Minibinder design against a Streptomyces pyridoxamine 5'-phosphate oxidase family protein

Target sequence: MALTREERETFLKEPHIAAFAVDAGAGRAPLTVPIWYQYEPDGTVWILIQADSRKNQLLSAAGRFSLMVDRLEPTIRYVSVEGPVLDTTPATREQLHEISARYLPADKVDGYVDFSWKEHGSQVIVRMRPERWLSSDLGTV

Starting design, a 66-residue minibinder: PSNEEQKRRILEIVEELRSQDAKDLRRLGDRLAELYEEYKNDPEKIRKLYETWSEFRPYFIYILGD

Backbone model:
Amino acid sequence: MALTREERETFLKEPHIAAFAVDAGAGRAPLTVPIWYQYEPDGTVWILIQADSRKNQLLSAAGRFSLMVDRLEPTIRYVSVEGPVLDTTPATREQLHEISARYLPADKVDGYVDFSWKEHGSQVIVRMRPERWLSSDLGTV
Amino acid sequence: PSNEEQKRRILEIVEELRSQDAKDLRRLGDRLAELYEEYKNDPEKIRKLYETWSEFRPYFIYILGD
Repeated sequence: MALTREERETFLKEPHIAAFAVDAGAGRAPLTVPIWYQYEPDGTVWILIQADSRKNQLLSAAGRFSLMVDRLEPTIRYVSVEGPVLDTTPATREQLHEISARYLPADKVDGYVDFSWKEHGSQVIVRMRPERWLSSDLGTV
Repeated sequence: PSNEEQKRRILEIVEELRSQDAKDLRRLGDRLAELYEEYKNDPEKIRKLYETWSEFRPYFIYILGD
């Protein structure tokens, strides 16, 4: 079945591990790596990355990226979004906590945030507004 | 594990990170090596270093990793 707007947005609100993809330029396939993300009620997406990263360099050059999330249970489903970067801003500790709490067990969140804030260097939030969507769920066998 | 096993495991994590394709993961390995050298004669700091880095190492790739 094709996903409705509500179904695909609900799926993004769930903390699936995303495939991040960004154009890598001349003669290269897109850079594609796993990433954590947040989907906000206003329909924007954001990711948290190191300021001094290849991801951020390529994002600055391309000005857009895509995310794809999927699952296998209870049905096979995916949602893919792409769109332009709206802004890149310094991450706050509160934003690191928010995205960590989406994905980590509750009892690991505070320790991980303290570790990451100390050890991962300068971090940025990159925000994007989805312009194009792909999604599918053909149901059970 | 004993303090000597903890030291050995920390150094294994250093090597693992330094062998990664992504530069930011390799830099994290260098950071762990620095902390090890600073703390290697302090058993309590070595224990904390081992516990913290072993616990959180699997999650590094969701922020780091190129």

All structures and effects described here are computational: a prediction, not an assay, decided each outcome.

The first candidate, the binder with R27L, was predicted to be a hit comparable to the starting design, which served as the baseline. Arg27, in the binder's second helix, had made a salt bridge with target Asp52 and a hydrogen bond to its backbone. Leucine can form neither and found no lasting contact, and binder Thr52 also lost touch with target Phe115. These interactions appeared dispensable, but with nothing gained the substitution was not kept.

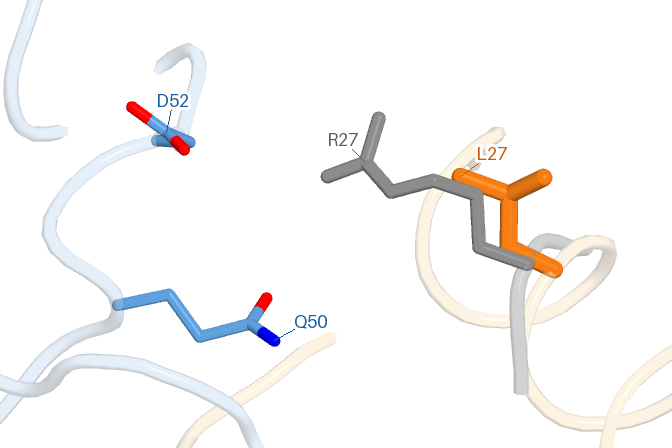
R27L near target Gln50 and Asp52, with the old side chain in gray, the new one in orange and target residues in blue. Throughout, dashed lines are the polar contacts of just the one model drawn; the text goes by what most predictions agree on, which may be fewer bonds.

D66N left predicted affinity essentially unchanged and was not adopted. Asp66, the binder's last residue, had formed backbone hydrogen bonds with target Arg54 and Lys55, while also resting against Arg54 and pairing with its charge. Neutral asparagine kept only the backbone bonds, and binder Tyr59 picked up a contact with target Trp36. The salt bridge therefore did not seem essential.

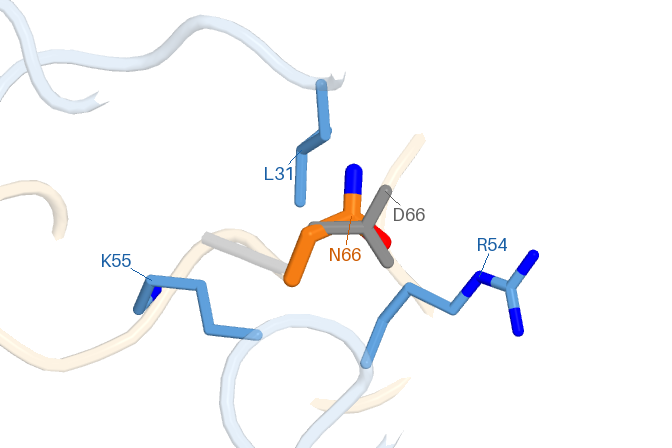
D66N with target Leu31, Arg54 and Lys55.

Y59R impaired modelled binding to the target. Tyr59, in the binder's third helix, had lain against target Leu104. The arginine variant could not be placed reliably on the target, so its contacts were unknown. A flexible, charged side chain was plausibly a poor replacement for a ring beside a leucine, particularly with the positive charge of target Lys108 nearby.

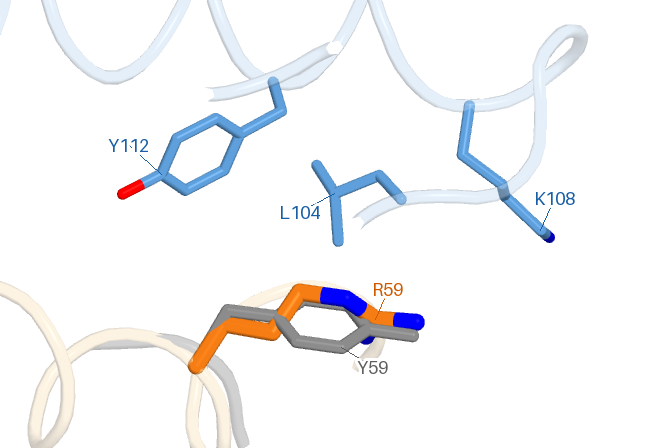
Y59R with target Leu104, Lys108 and Tyr112.

In the L28A variant, the binder's predicted hold on the target was weaker. Leu28 had reached from the second helix to the ring of target His120. The model gave no dependable arrangement for the new complex, but alanine's single methyl group was probably too short to span that distance.

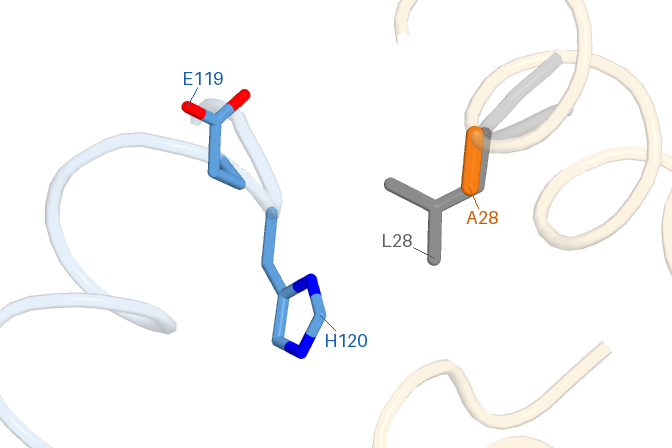
L28A laid onto the earlier design's pose, with target Glu119 and His120.

The binder with R31H + Y62R came out as a weaker predicted hit than the baseline. Arg31 in the second helix had formed a salt bridge with target Glu119, and Tyr62 in the third had nestled against target Ile17, Pro34 and Trp36. The variant's position on the target was uncertain. Histidine is shorter than arginine and mostly uncharged, while arginine would bring a charge to a nonpolar patch, so either substitution could have been responsible.

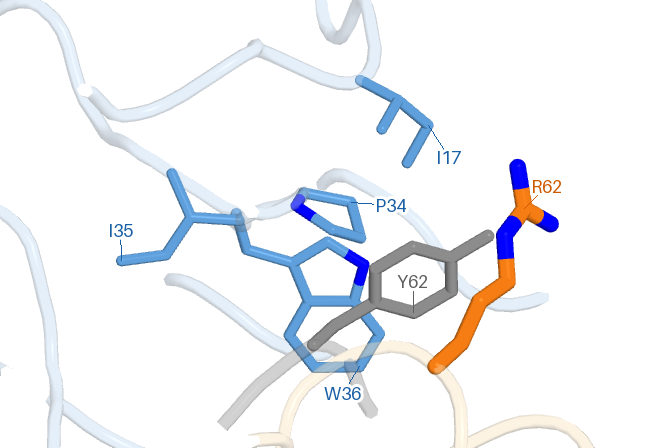
Y62R laid onto the earlier design's pose, with target Ile17, Pro34, Ile35 and Trp36.

R27K kept computed affinity about where it was, and the baseline stood. Lysine preserved the positive charge but only grazed target Asp52, without arginine's salt bridge or hydrogen bond. Together with the leucine result, this suggested that little depended on binder position 27.

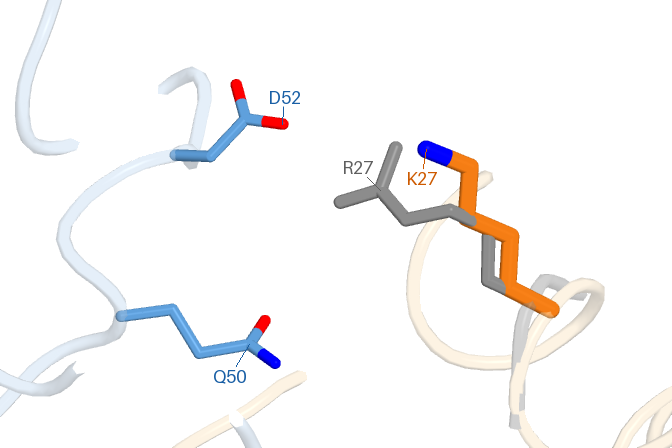
R27K with target Gln50 and Asp52.

Y62T was predicted to impair binding. It replaced the binder's aromatic ring against target Ile17, Pro34 and Trp36 with a small, branched, polar side chain, and no trustworthy complex emerged. Threonine could hardly cover the same surface. Because this substitution came alone, it pointed to Tyr62 as important in its own right.

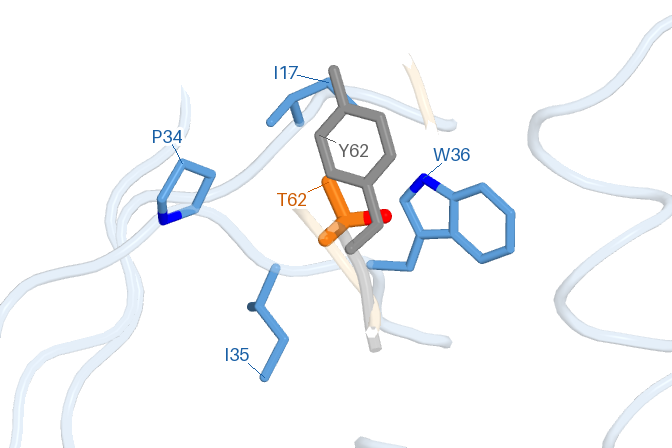
Y62T with target Ile17, Pro34, Ile35 and Trp36.

With L28I + R31H, the binder's modelled grip was weaker. The original residues had met neighbours on the target, Leu28 touching His120 and Arg31 pairing with Glu119, and the variant had no well-defined placement. Isoleucine branches close to the backbone and suits a helix less well than leucine, and histidine would probably give up the salt bridge. R31H had now featured in two weaker candidates, but its own effect could not be separated from those of its partners.

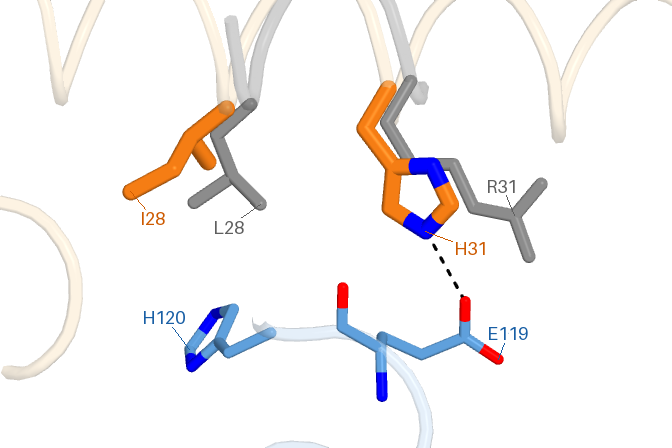
L28I + R31H with target Glu119 and His120.

The binder with L28Q was a comparable hit to the baseline in the prediction, and did not replace it. Glutamine exchanged leucine's contact with target His120 for a hydrogen bond to the backbone of target Glu119, and binder Tyr59 gained a contact with target Trp36. Set beside the alanine result, this suggested that position 28 needed some reach but did not have to be hydrophobic.

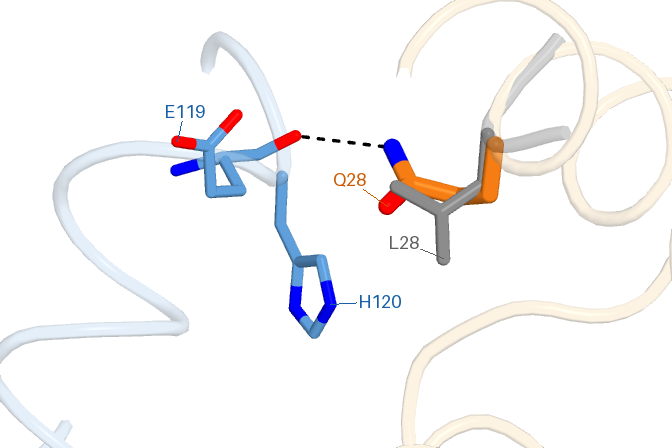
L28Q with target Glu119 and His120.

Y59W lowered predicted affinity. Tryptophan kept an aromatic side chain where binder Tyr59 had met target Leu104, yet the model could not settle on how the variant bound. The larger double ring may have been hard to accommodate, or tyrosine's hydroxyl may have been missed. With arginine also weaker, the site seemed to favor tyrosine's particular shape and chemistry.

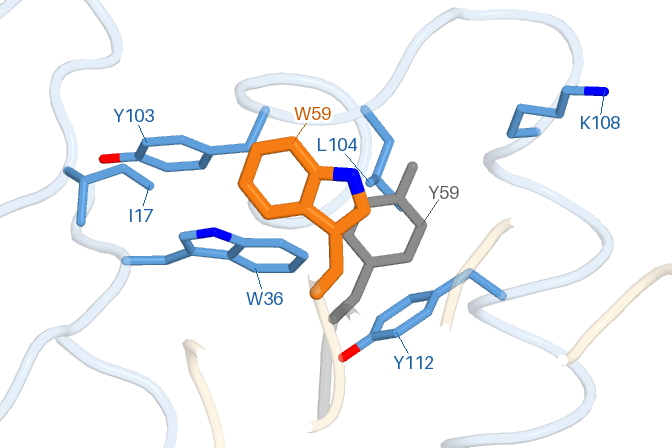
Y59W with target Ile17, Trp36, Tyr103, Leu104, Lys108 and Tyr112.

F56Y made no appreciable difference to modelled binding and was not carried forward. Phe56, in the binder's third helix, had sat against Gly111, Tyr112 and Phe115 on a target helix. Tyrosine retained all of these and added a hydrogen bond to the backbone of Tyr112. The new bond may only have repaid the cost of taking a hydroxyl out of water.

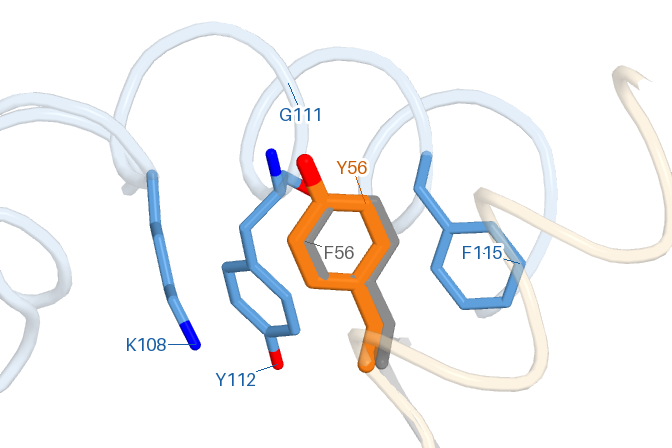
F56Y with target Lys108, Gly111, Tyr112 and Phe115.

In the L28E variant, the predicted hold on the target was about the same, so the baseline remained. Where leucine had rested on target His120, glutamate only brushed Gln50, Glu119 and His120. Elsewhere, binder Tyr59 reached target Trp36, and the backbone of binder Leu64 formed a hydrogen bond to target Lys55. Those gains may have offset the looser fit, and a longer polar side chain was again tolerated.

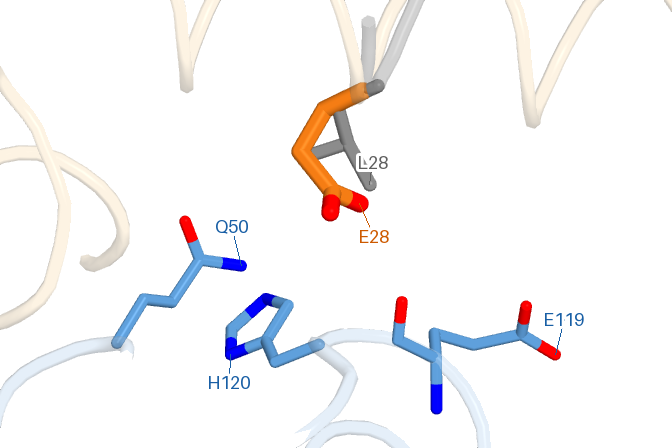
L28E with target Gln50, Glu119 and His120.

The binder with G65W + D66Y was computed to be a weaker hit than the baseline. In the binder's tail, Gly65 had lightly touched target Val33 and Lys55, and Asp66 had held target Arg54 and Lys55 through backbone hydrogen bonds, with a salt bridge to Arg54. The variant could not be positioned with any certainty. Two bulky rings, along with the loss of glycine's flexibility, may have kept the tail from lying against the target, though neither substitution was tested alone.

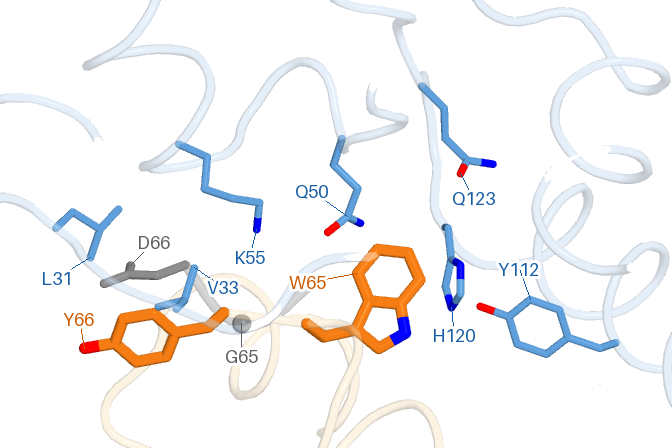
G65W + D66Y with target Leu31, Val33, Gln50, Lys55, Tyr112, His120 and Gln123.

L35V reduced predicted affinity. Leu35, in the binder's second helix, had made only marginal contact with target Glu119, and the valine variant yielded no reliable complex. The contacts did not explain the loss. One possibility was that valine, shorter and less suited to a helix, disturbed the binder's own fold.

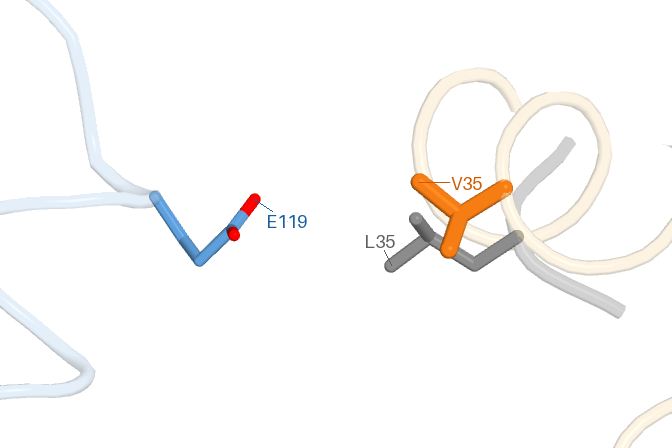
L35V with target Glu119.

L28Q + I63M greatly improved predicted binding and became the new baseline. Gln28 again traded the contact with target His120 for a hydrogen bond to the backbone of target Glu119. In the binder's third helix, Ile63 had fitted against target Trp36, Leu48 and Tyr112; methionine kept these and also reached Leu96. Binder Tyr59 gained contacts with target Trp36 and Tyr112. Since L28Q alone had changed little, the gain probably came from I63M, at least in the presence of Gln28. Its longer, unbranched side chain appeared to fill the hydrophobic pocket more completely.

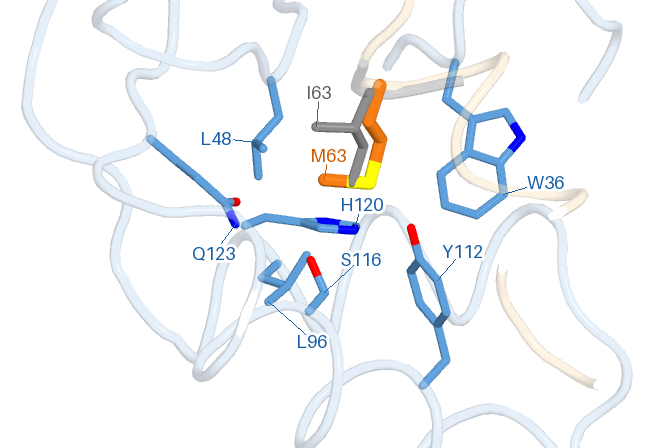
I63M with target Trp36, Leu48, Leu96, Tyr112, Ser116, His120 and Gln123.

With R31K + D66K added, the binder's modelled hold was far weaker than the new baseline's. Binder Arg31 had paired with target Glu119, while binder Asp66 had leaned on target Arg54 and bonded through its backbone to Arg54 and Lys55. No credible placement was found for the variant. Lysine at 66 would put a positive charge beside two others, a harsher change than the tolerated asparagine, and lysine at 31 might not reproduce arginine's pairing. Either or both could have caused the drop.

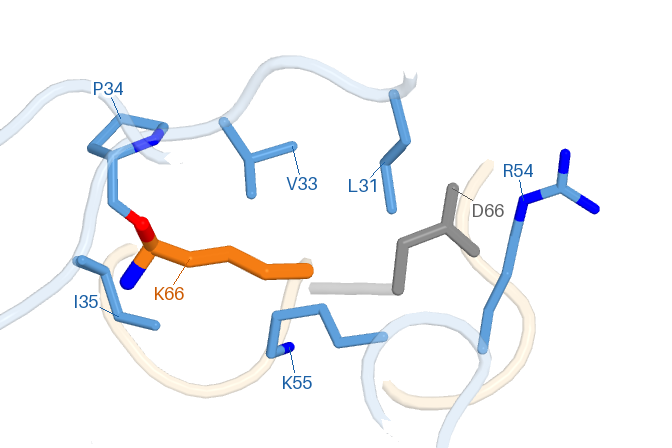
D66K with target Leu31, Val33, Pro34, Ile35, Arg54 and Lys55.

The binder with M63T was a weaker predicted hit than the baseline. Threonine still touched target Trp36 and formed a hydrogen bond to Tyr112, but it lost methionine's contacts with Leu48 and Leu96 and its snug fit against Tyr112. A polar bond apparently could not make up for leaving the pocket partly empty, so Met63 stayed.

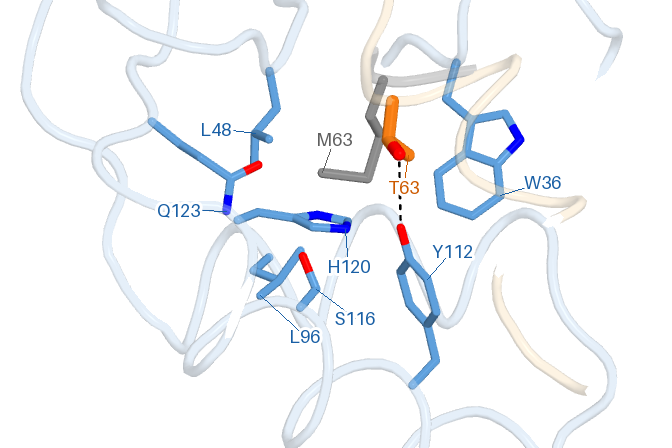
M63T with target Trp36, Leu48, Leu96, Tyr112, Ser116, His120 and Gln123.

F60M raised predicted affinity by a large margin and was adopted as the baseline. Phe60, in the binder's third helix, had lain against target Phe115 and His120, and methionine touched the same residues. The contacts alone therefore did not account for the gain. A slimmer, flexible side chain may have fitted those rings more comfortably and let the helix seat better.

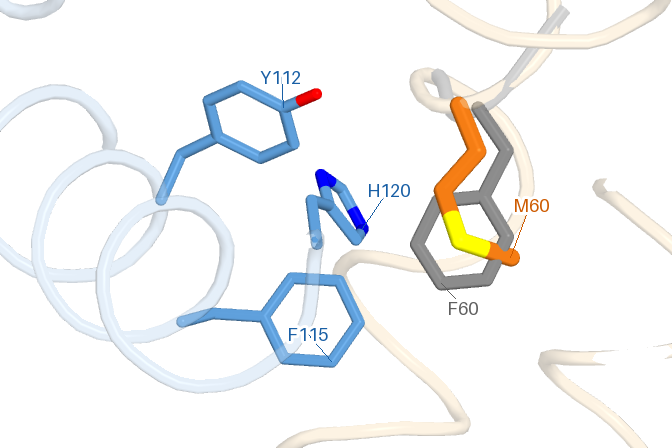
F60M with target Tyr112, Phe115 and His120.

The best design overall carried L28Q + F60M + I63M. It was predicted to bind far better than the starting design, and its interface was modelled with confidence.

Final sequence: PSNEEQKRRILEIVEELRSQDAKDLRRQGDRLAELYEEYKNDPEKIRKLYETWSEFRPYMIYMLGD

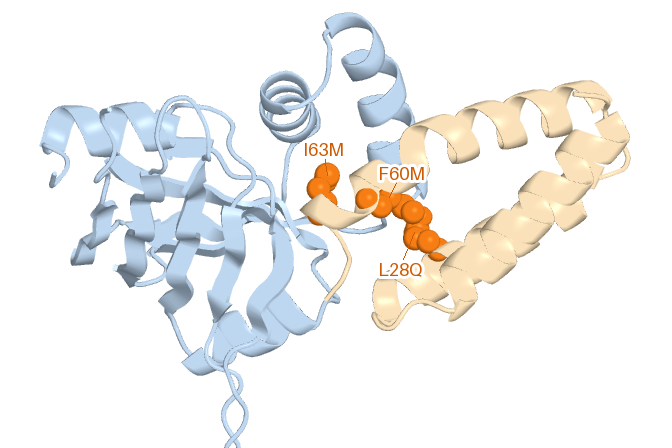
The whole final complex, with the target in pale blue, the binder in pale orange and the side chains that differ from the start as orange spheres.

Taken together, the predictions favored a binder whose third helix laid well-fitted nonpolar and aromatic side chains across the target. Position 63 was best served by a long, flexible hydrophobic residue, with methionine reaching target Trp36, Leu48, Leu96 and Tyr112. Position 60 preferred methionine to phenylalanine against target Phe115 and His120. Tyrosine was favored at 59, beside target Trp36, Leu104, Lys108 and Tyr112, and at 62, over target Ile17, Pro34, Ile35 and Trp36. Either phenylalanine or tyrosine suited position 56. Binder Thr52, Trp53, Glu55 and Leu64 also made contacts but were never varied.

Around that core, the predictions were more permissive. Binder position 27 accepted arginine, lysine or leucine, position 28 accepted leucine, glutamine or glutamate, and position 66 accepted aspartate or asparagine. They favored keeping Leu35 and, less certainly, Arg31 opposite target Glu119, since every candidate that replaced Arg31 was weaker but also carried another substitution. The choices to avoid were threonine at 62 or 63, arginine or tryptophan at 59, alanine at 28 and valine at 35. Arginine at 62 and bulky or positive residues in the tail were also suspect, though seen only in combinations. Throughout, predicted binding appeared to depend more on nonpolar fit than on added hydrogen bonds.